The binder covers a patch on a thioredoxin family protein from Bacillus, made of several loops, a short helix and the end of a strand. The patch mixes hydrophobic side chains with polar ones and exposed backbone. The binder is a nanobody (VHH) of 116 residues.

Target sequence: MVVEEWQEIRTGDIMKHKELALFLFTPICGTCKLAEKMLTVIQELLPDFPIKKVNLNYTPELASEWEIQSVPCLLLFKHGVLIKKIFAFQSVDYLYKEIKYLCSTEE

Starting nanobody: QVQLQESGGGLVQAGGSLRLSCVASGRTLSNHEMVWFRQAPGKERKFVAAIKGRTTVYAESVKGRFTISRDNAKNTVHLQMNSLKPEDTAVYYCHSFLLGLREHYWGKGTQVTVSS

In silico complex, binder last:
Amino acid sequence: MVVEEWQEIRTGDIMKHKELALFLFTPICGTCKLAEKMLTVIQELLPDFPIKKVNLNYTPELASEWEIQSVPCLLLFKHGVLIKKIFAFQSVDYLYKEIKYLCSTEE
Amino acid sequence: QVQLQESGGGLVQAGGSLRLSCVASGRTLSNHEMVWFRQAPGKERKFVAAIKGRTTVYAESVKGRFTISRDNAKNTVHLQMNSLKPEDTAVYYCHSFLLGLREHYWGKGTQVTVSS
């Protein structure tokens, strides 16, 4: 399983998922490669959970919109609402628990 | 106030070379990630190459043919394009990005046309 890249993000794309994780990166970011590998493992464990990646070079204005100060960054959305921003990925276990918690919460 | 100006585009035959330059004015961008993008007619803008400090990254389609470099004293970024192909035909844009300050700037672009 590979994490699908979205070049352009629109509100409608986010809204069509009950839960969604967006991974923000840039190609020059060395630590982003490790972060992506961790998310690939998560995708294998949760194949039906949507994880998408976004190169902020294409859409740098999103950094201001979501107040993003560093990459790698994982954004957790529920019904199009940003619930959590994760900058310290810590471990696969940590990310897995955060995503499972997101999925277990009622709106 | 900050402006990026690309230059060095033009018409070249396949197999030829071009050197693009991007000069920044109004602000020193030495700490910025500098990126080249290109956009062919009717297509999405595509990543070409990036440089930050001494680290460089290339799109797979240009690896081995293009070289990005930076002259901080002149506040300039270059893209050396060798072994050009018709598929490289596009408007090439210079982009500057400093995420920590949420700063980004785009140049106006320079046309590169590669004929068969």
């Amino acid at each position: 399983m590979v994490v699908e890249e979205w070049q352009e993000i629109r509100t409608g794309d986010i809204m069509k998922h009950k839960e969604l994780a967006l991974f923000l990166f840039t190609p020059i970011c060395g630590t982003c490669k490790l972060a992506e590998k961790m998310l690939t493992v998560i995708q294998e464990l949760l194949p039906d959970f949507p994880i998408k990646k976004v190169n902020l070079n294409y859409t740098p204005e999103l950094a201001s919109e979501w107040e993003i100060q560093s990459v790698p960054c994982l954004l957790l959305f529920k019904h199009g609402v940003l619930i959590k921003k994760i900058f310290a990925f810590q471990s696969v276990d940590y990310l897995y628990k955060e995503i499972k918690y997101l999925c277990s919460t009622e709106e | 106030q900050v402006q990026l100006q690309e230059s060095g585009g033009g018409l070249v035959q396949a197999g030829g070379s071009l050197r693009l330059s991007c000069v920044a004015s109004g602000r020193t961008l030495s700490n910025h990630e500098m990126v080249w993008f290109r956009q062919a007619p009717g297509k999405e803008r595509k990543f070409v190459a990036a440089i930050k400090g001494r680290t460089t990254v290339y799109a797979e389609s240009v690896k081995g043919r293009f070289t990005i470099s930076r002259d901080n004293a002149k506040n300039t970024v270059h893209l050396q394009m060798n072994s050009l192909k018709p598929e490289d035909t596009a408007v090439y844009y210079c982009h500057s990005f400093l995420l920590g300050l949420r700063e980004h700037y785009w140049g106006k672009g320079t046309q590169v046309t590669v004929s068969s």

Numbering runs sequentially along each chain, without an antibody scheme. All structures here are computer models, and every effect on binding is a prediction from them, not a measurement.

At the start, the nanobody's CDR1 and CDR2 gather around the target's T26, P27 and I28, while framework residues F37 and F47 meet the target's Y58. CDR3 lies across the target's helix, around P60 to S64, and the following loop, E67 to V71.

## Round 1: position 100

Swapping G to P at position 100 in CDR3 is predicted to make the nanobody bind worse. The glycine only grazes the target's Q69, and the proline variant has no reliable placement on the target. Proline restricts the backbone and removes its NH, either of which might disturb this loop. Glycine stays.

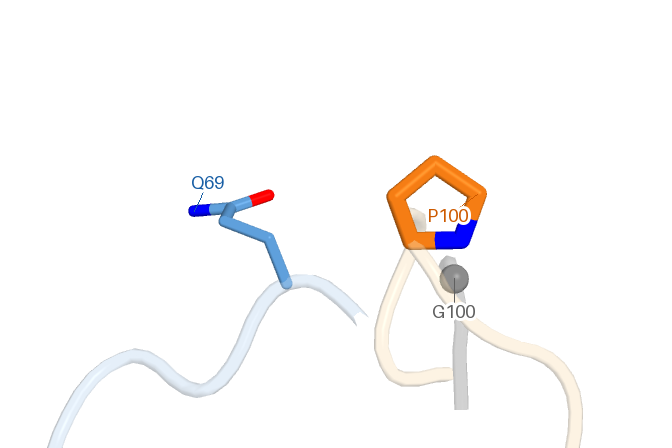
G to P at position 100 near the target's Q69, with the old side chain gray, the new one orange and target residues blue. Only one of the repeated predictions is pictured each time, with dashes for its possible hydrogen bonds; the text goes by what most predictions agree on, which may be fewer bonds.

## Round 2: position 102

With R to K at position 102 in CDR3, the design is predicted to bind worse. Arginine rests against the target's A63, S64 and E67, whereas the lysine variant cannot be placed with confidence. Both are positive, so charge alone seems insufficient, and arginine's broad, flat tip may pack better. The swap is dropped.

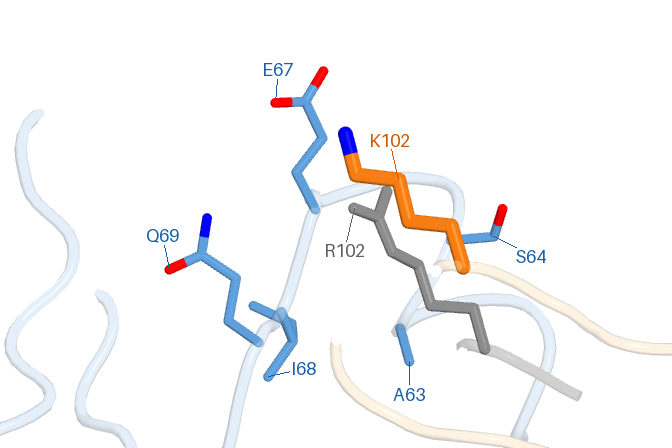
R to K at position 102, with target residues A63, S64 and E67 to Q69.

## Round 3: position 33

Changing E to L at position 33 in CDR1 gives a design predicted to bind far worse. The glutamate hydrogen-bonds to the target's T26 and N57 and leans on I28. Leucine's side chain cannot form those bonds, which plausibly explains why no dependable pose emerges. Glutamate is retained.

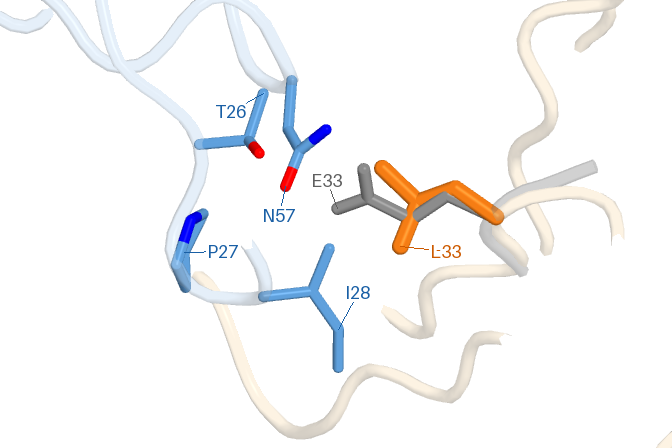
E to L at position 33, laid onto the earlier design's pose, with target residues T26 to I28 and N57.

## Round 4: position 99

After L to F at position 99 in CDR3, the nanobody is predicted to bind far worse. Leucine nestles among the target's L56, Q69, S70 and V71, but the phenylalanine variant's pose is uncertain. Since both are hydrophobic, the trouble is probably the size and rigidity of the ring. Leucine stays.

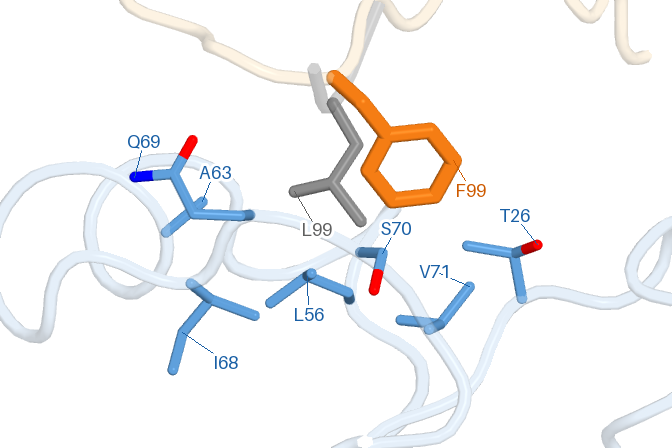
L to F at position 99, with target residues T26, L56, A63 and I68 to V71.

## Round 5: position 102

Swapping R to W at position 102 is predicted to make the design bind better. Tryptophan keeps arginine's contacts with the target's A63, S64 and E67, extends to I68 and Q69, and hydrogen-bonds to the backbone of I68. A broad ring carrying an NH donor appears to suit this junction of helix and loop. This becomes the best design so far.

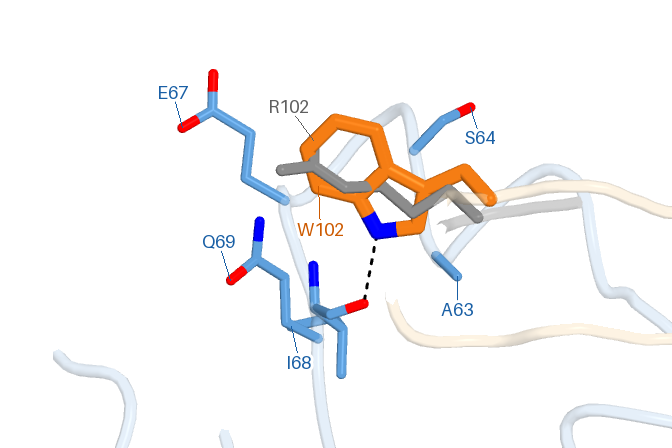
R to W at position 102, with target residues A63, S64 and E67 to Q69.

## Round 6: position 102

The variant with W to G at position 102 is predicted to bind far worse. All of tryptophan's packing disappears, along with its bond to the target's I68. Glycine makes a backbone hydrogen bond to the target's S64, and the nanobody's F97 reaches the target's A63, but these apparently cannot replace the ring. Tryptophan stays.

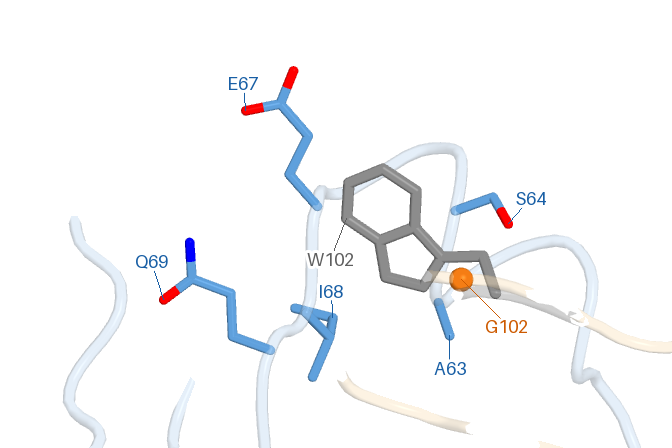
W to G at position 102, with target residues A63, S64 and E67 to Q69.

## Round 7: position 97

With F to I at position 97 in CDR3, the nanobody is predicted to bind worse. Both side chains touch the target's L56 and P60. Elsewhere, the nanobody's E33, R45 and H95 gain hydrogen bonds, while its F47 stops packing against the target's Y58 and its L99 leaves Q69. The smaller side chain may let the nanobody settle differently, trading away useful packing. Phenylalanine is kept.

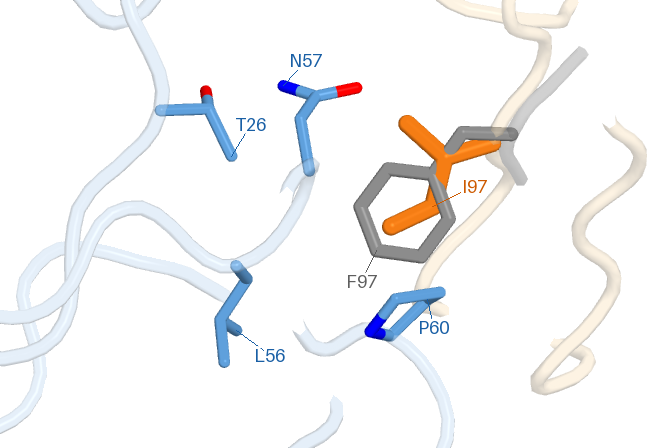
F to I at position 97, with target residues T26, L56, N57 and P60.

## Round 8: position 104

Changing H to V at position 104 in CDR3 is predicted to make the design bind far worse. Histidine lies against the target's P60, and with valine there is no trustworthy pose. Flat rings often stack well on proline, which a short, branched side chain cannot imitate. That may be the loss here, and histidine remains.

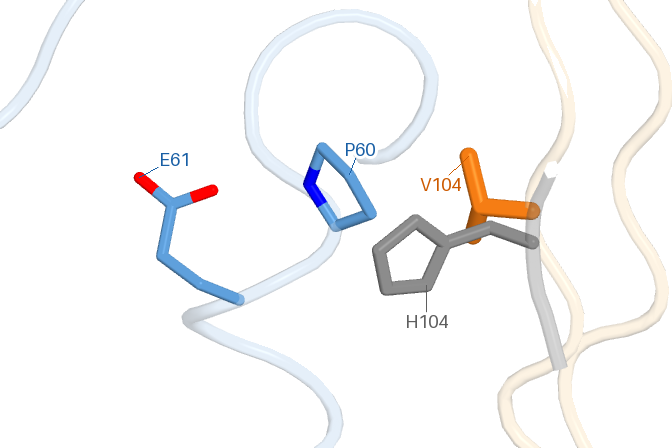
H to V at position 104, with target residues P60 and E61.

## Round 9: position 99

L to Y at position 99 yields a design predicted to bind far worse. In the best design so far, leucine contacts the target's Q69, S70 and V71. Tyrosine, like phenylalanine, leaves the placement unresolved, strengthening the suspicion that an aromatic ring does not fit. The swap is discarded.

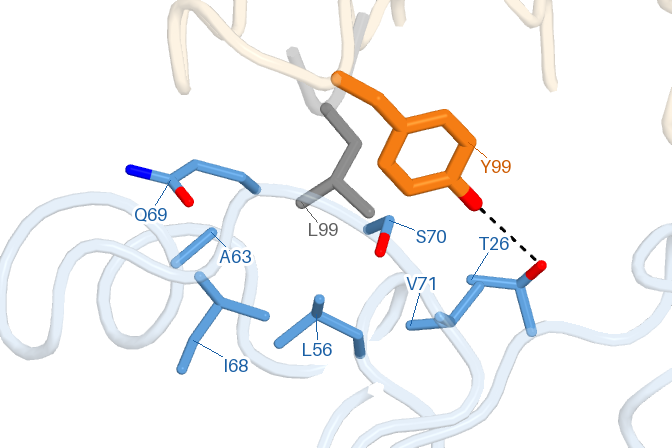
L to Y at position 99, with target residues T26, L56, A63 and I68 to V71.

## Round 10: position 100

With G to A at position 100, the design is predicted to bind better. A glancing contact with the target's Q69 becomes a hydrogen bond from the nanobody's backbone, and the neighboring L99 regains the target's L56. Alanine may steady the loop without proline's severe constraints. It joins W102 in the best design so far.

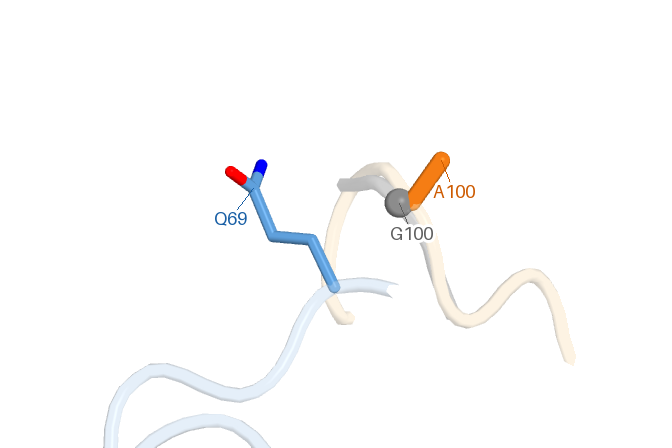
G to A at position 100, with the target's Q69.

## Round 11: position 35

After V to I at position 35 in CDR1, the nanobody is predicted to bind about as well as before. Valine hardly reaches the target's N57, while isoleucine packs against it. The nanobody's R45 gains a backbone hydrogen bond to the target's Q7, but its H95 loses the target's P60. These changes may cancel out, and valine stays.

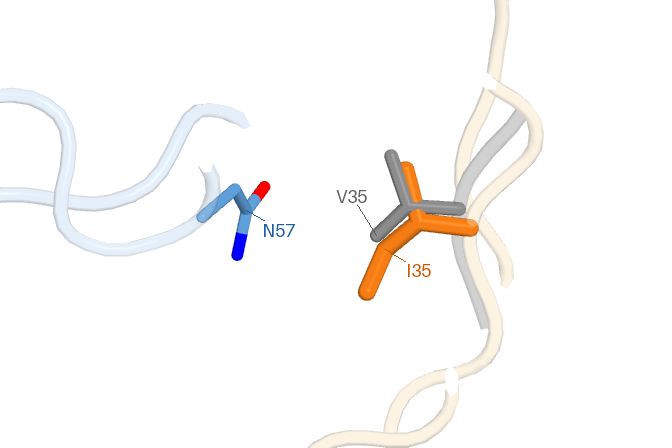
V to I at position 35, with the target's N57.

## Round 12: position 99

Swapping L to I at position 99 is predicted to make the nanobody bind better. Isoleucine keeps the target's Q69 and S70 but exchanges L56 and V71 for A63 and I68. Farther off, the nanobody's E33 packs against and hydrogen-bonds to the target's T26, and its A50 meets I28. The two side chains are the same size, so branching near the backbone probably improves the fit. I99 is carried forward with A100 and W102.

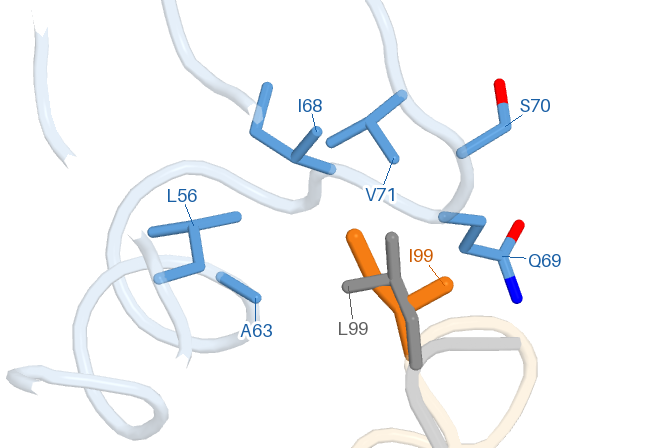
L to I at position 99, with target residues L56, A63 and I68 to V71.

## Round 13: position 35

The design with V to F at position 35 is predicted to bind worse. The ring reaches the target's I28 and N57, where valine only brushes N57, and the nanobody's R45 and H95 gain hydrogen bonds. However, its E33 loses both bonds to the target's T26 and N57, plus its packing on T26. The ring seems to crowd out a more valuable neighbor, so valine is kept.

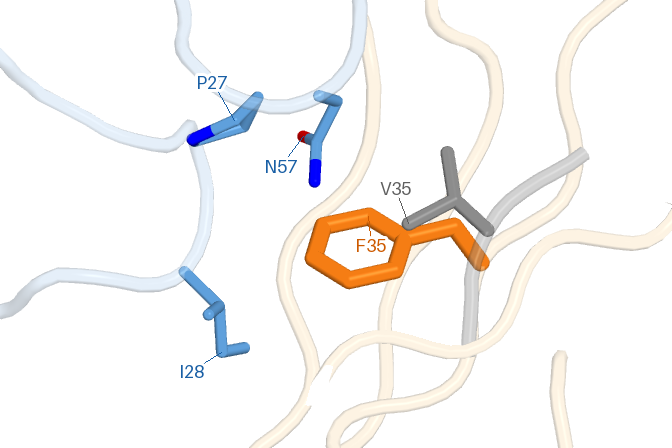
V to F at position 35, with target residues P27, I28 and N57.

## Round 14: position 104

With H to L at position 104, the nanobody is predicted to bind far worse. Histidine now touches both P60 and E61 on the target, while the leucine variant has no convincing pose. Leucine is longer than valine yet also falls short, suggesting that histidine's flatness or polarity matters. Histidine stays.

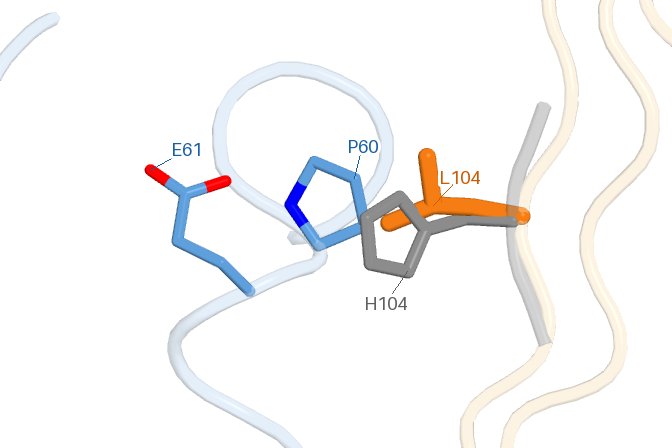
H to L at position 104, with target residues P60 and E61.

## Round 15: position 102

Changing W to R at position 102 restores the starting residue and is predicted to make the design bind far worse. Arginine still covers the target's A63, S64 and E67, and bonds to the backbone of E67 instead of I68. Packing against I68 and Q69 is gone, and the nanobody's I99 loses the target's A63. Tryptophan's wider coverage is the likely advantage, and it is retained.

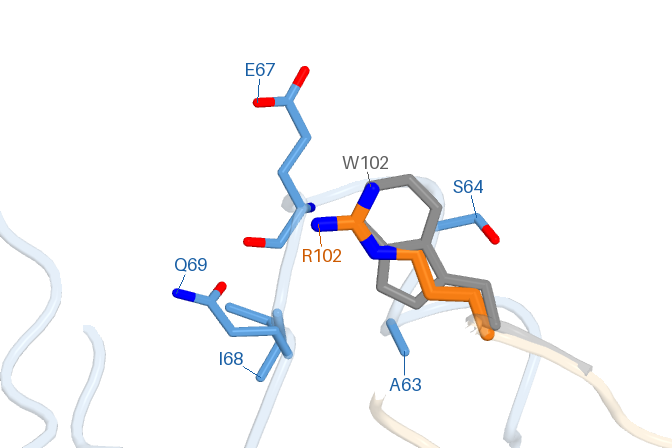
W to R at position 102, with target residues A63, S64 and E67 to Q69.

## Round 16: position 100

A to D at position 100 gives a variant predicted to bind far worse. Alanine's backbone bonds to the target's Q69, but with aspartate the complex cannot be modelled confidently. The added charge may be poorly accommodated at the interface, or the side chain may disturb the loop. Alanine stays.

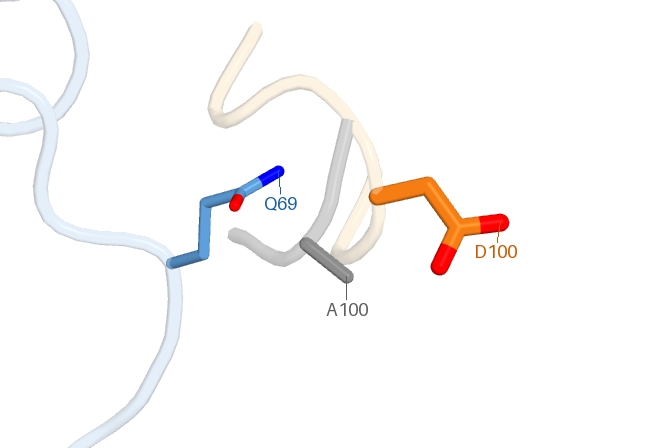
A to D at position 100, laid onto the earlier design's pose, with the target's Q69.

## Round 17: position 56

Swapping T to V at position 56 in CDR2 leaves predicted binding essentially unchanged. Both residues only skim the target's I28, so exchanging a hydroxyl for a methyl group seems to matter little. Threonine remains.

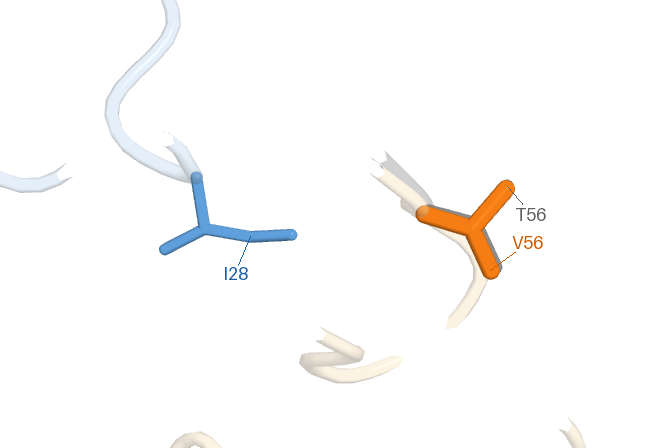
T to V at position 56, with the target's I28.

## Round 18: position 56

With T to F at position 56, the design is predicted to bind about the same. Even this much larger side chain makes only marginal contact with the target's I28, suggesting that it points mostly away from the interface. The swap is not kept.

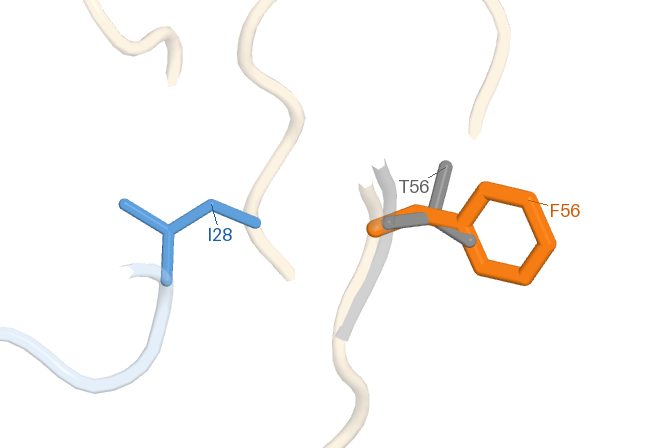
T to F at position 56, with the target's I28.

## Round 19: position 97

After F to L at position 97, the nanobody is predicted to bind far worse. Phenylalanine spans the target's T26, L56 and P60, whereas leucine just grazes T26. The nanobody's I99 gains the target's V71 but loses A63, and its E33 and H104 lose packing against the target's T26 and E61, respectively. As with isoleucine, removing the ring appears to unsettle the surrounding interface. Phenylalanine stays.

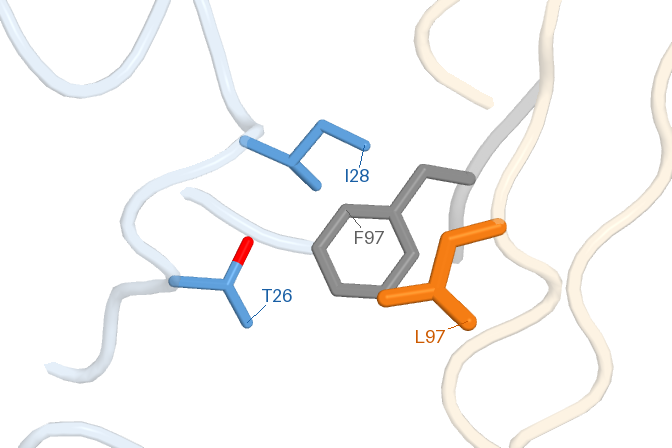
F to L at position 97, with the old binder laid onto the new pose and target residues T26 and I28.

## The resulting design

The best design overall comes from round 12 and carries three CDR3 swaps: L to I at position 99, G to A at position 100 and R to W at position 102. It is predicted to bind far better than the starting nanobody, with a confidently modelled interface.

Final nanobody: QVQLQESGGGLVQAGGSLRLSCVASGRTLSNHEMVWFRQAPGKERKFVAAIKGRTTVYAESVKGRFTISRDNAKNTVHLQMNSLKPEDTAVYYCHSFLIALWEHYWGKGTQVTVSS

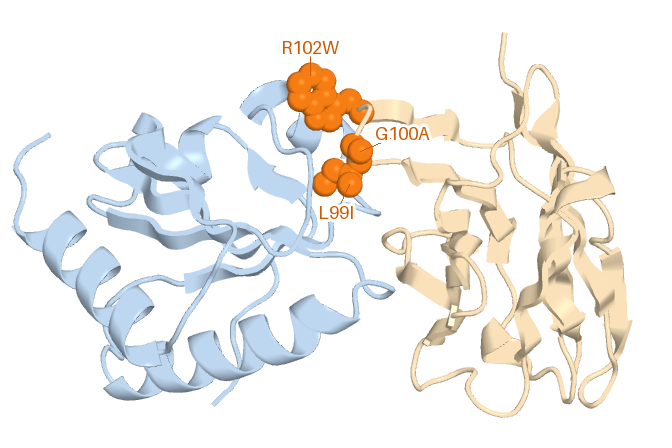
The whole final complex, with the target pale blue, the nanobody pale orange and side chains that differ from the start as orange spheres.

## What this target wants

Along the target's helix and following loop, the predictions favor a closely fitted CDR3. Position 102 does best with tryptophan, which covers the target from A63 to Q69 and bonds to its backbone. Position 99 favors a branched aliphatic side chain, isoleucine over leucine, and position 100 favors small, neutral alanine. Around the target's P60, the preference is for rings: phenylalanine at 97 and histidine at 104.

Near the target's T26 and N57, the predictions favor keeping the nanobody's E33 and its hydrogen bonds, with valine or isoleucine at 35. Its F37 and F47 cover the target's Y58, and its A50, K52, T55 and V57 surround the target's I28, though these positions are untested. Nanobody position 56 tolerates both replacements without a predicted gain.

The predictions argue against aromatics at 99 or 35, proline or aspartate at 100, glycine or positive side chains at 102, and aliphatic replacements at 33, 97 or 104. They favor added contact where it leaves the neighboring packing and hydrogen bonds largely intact.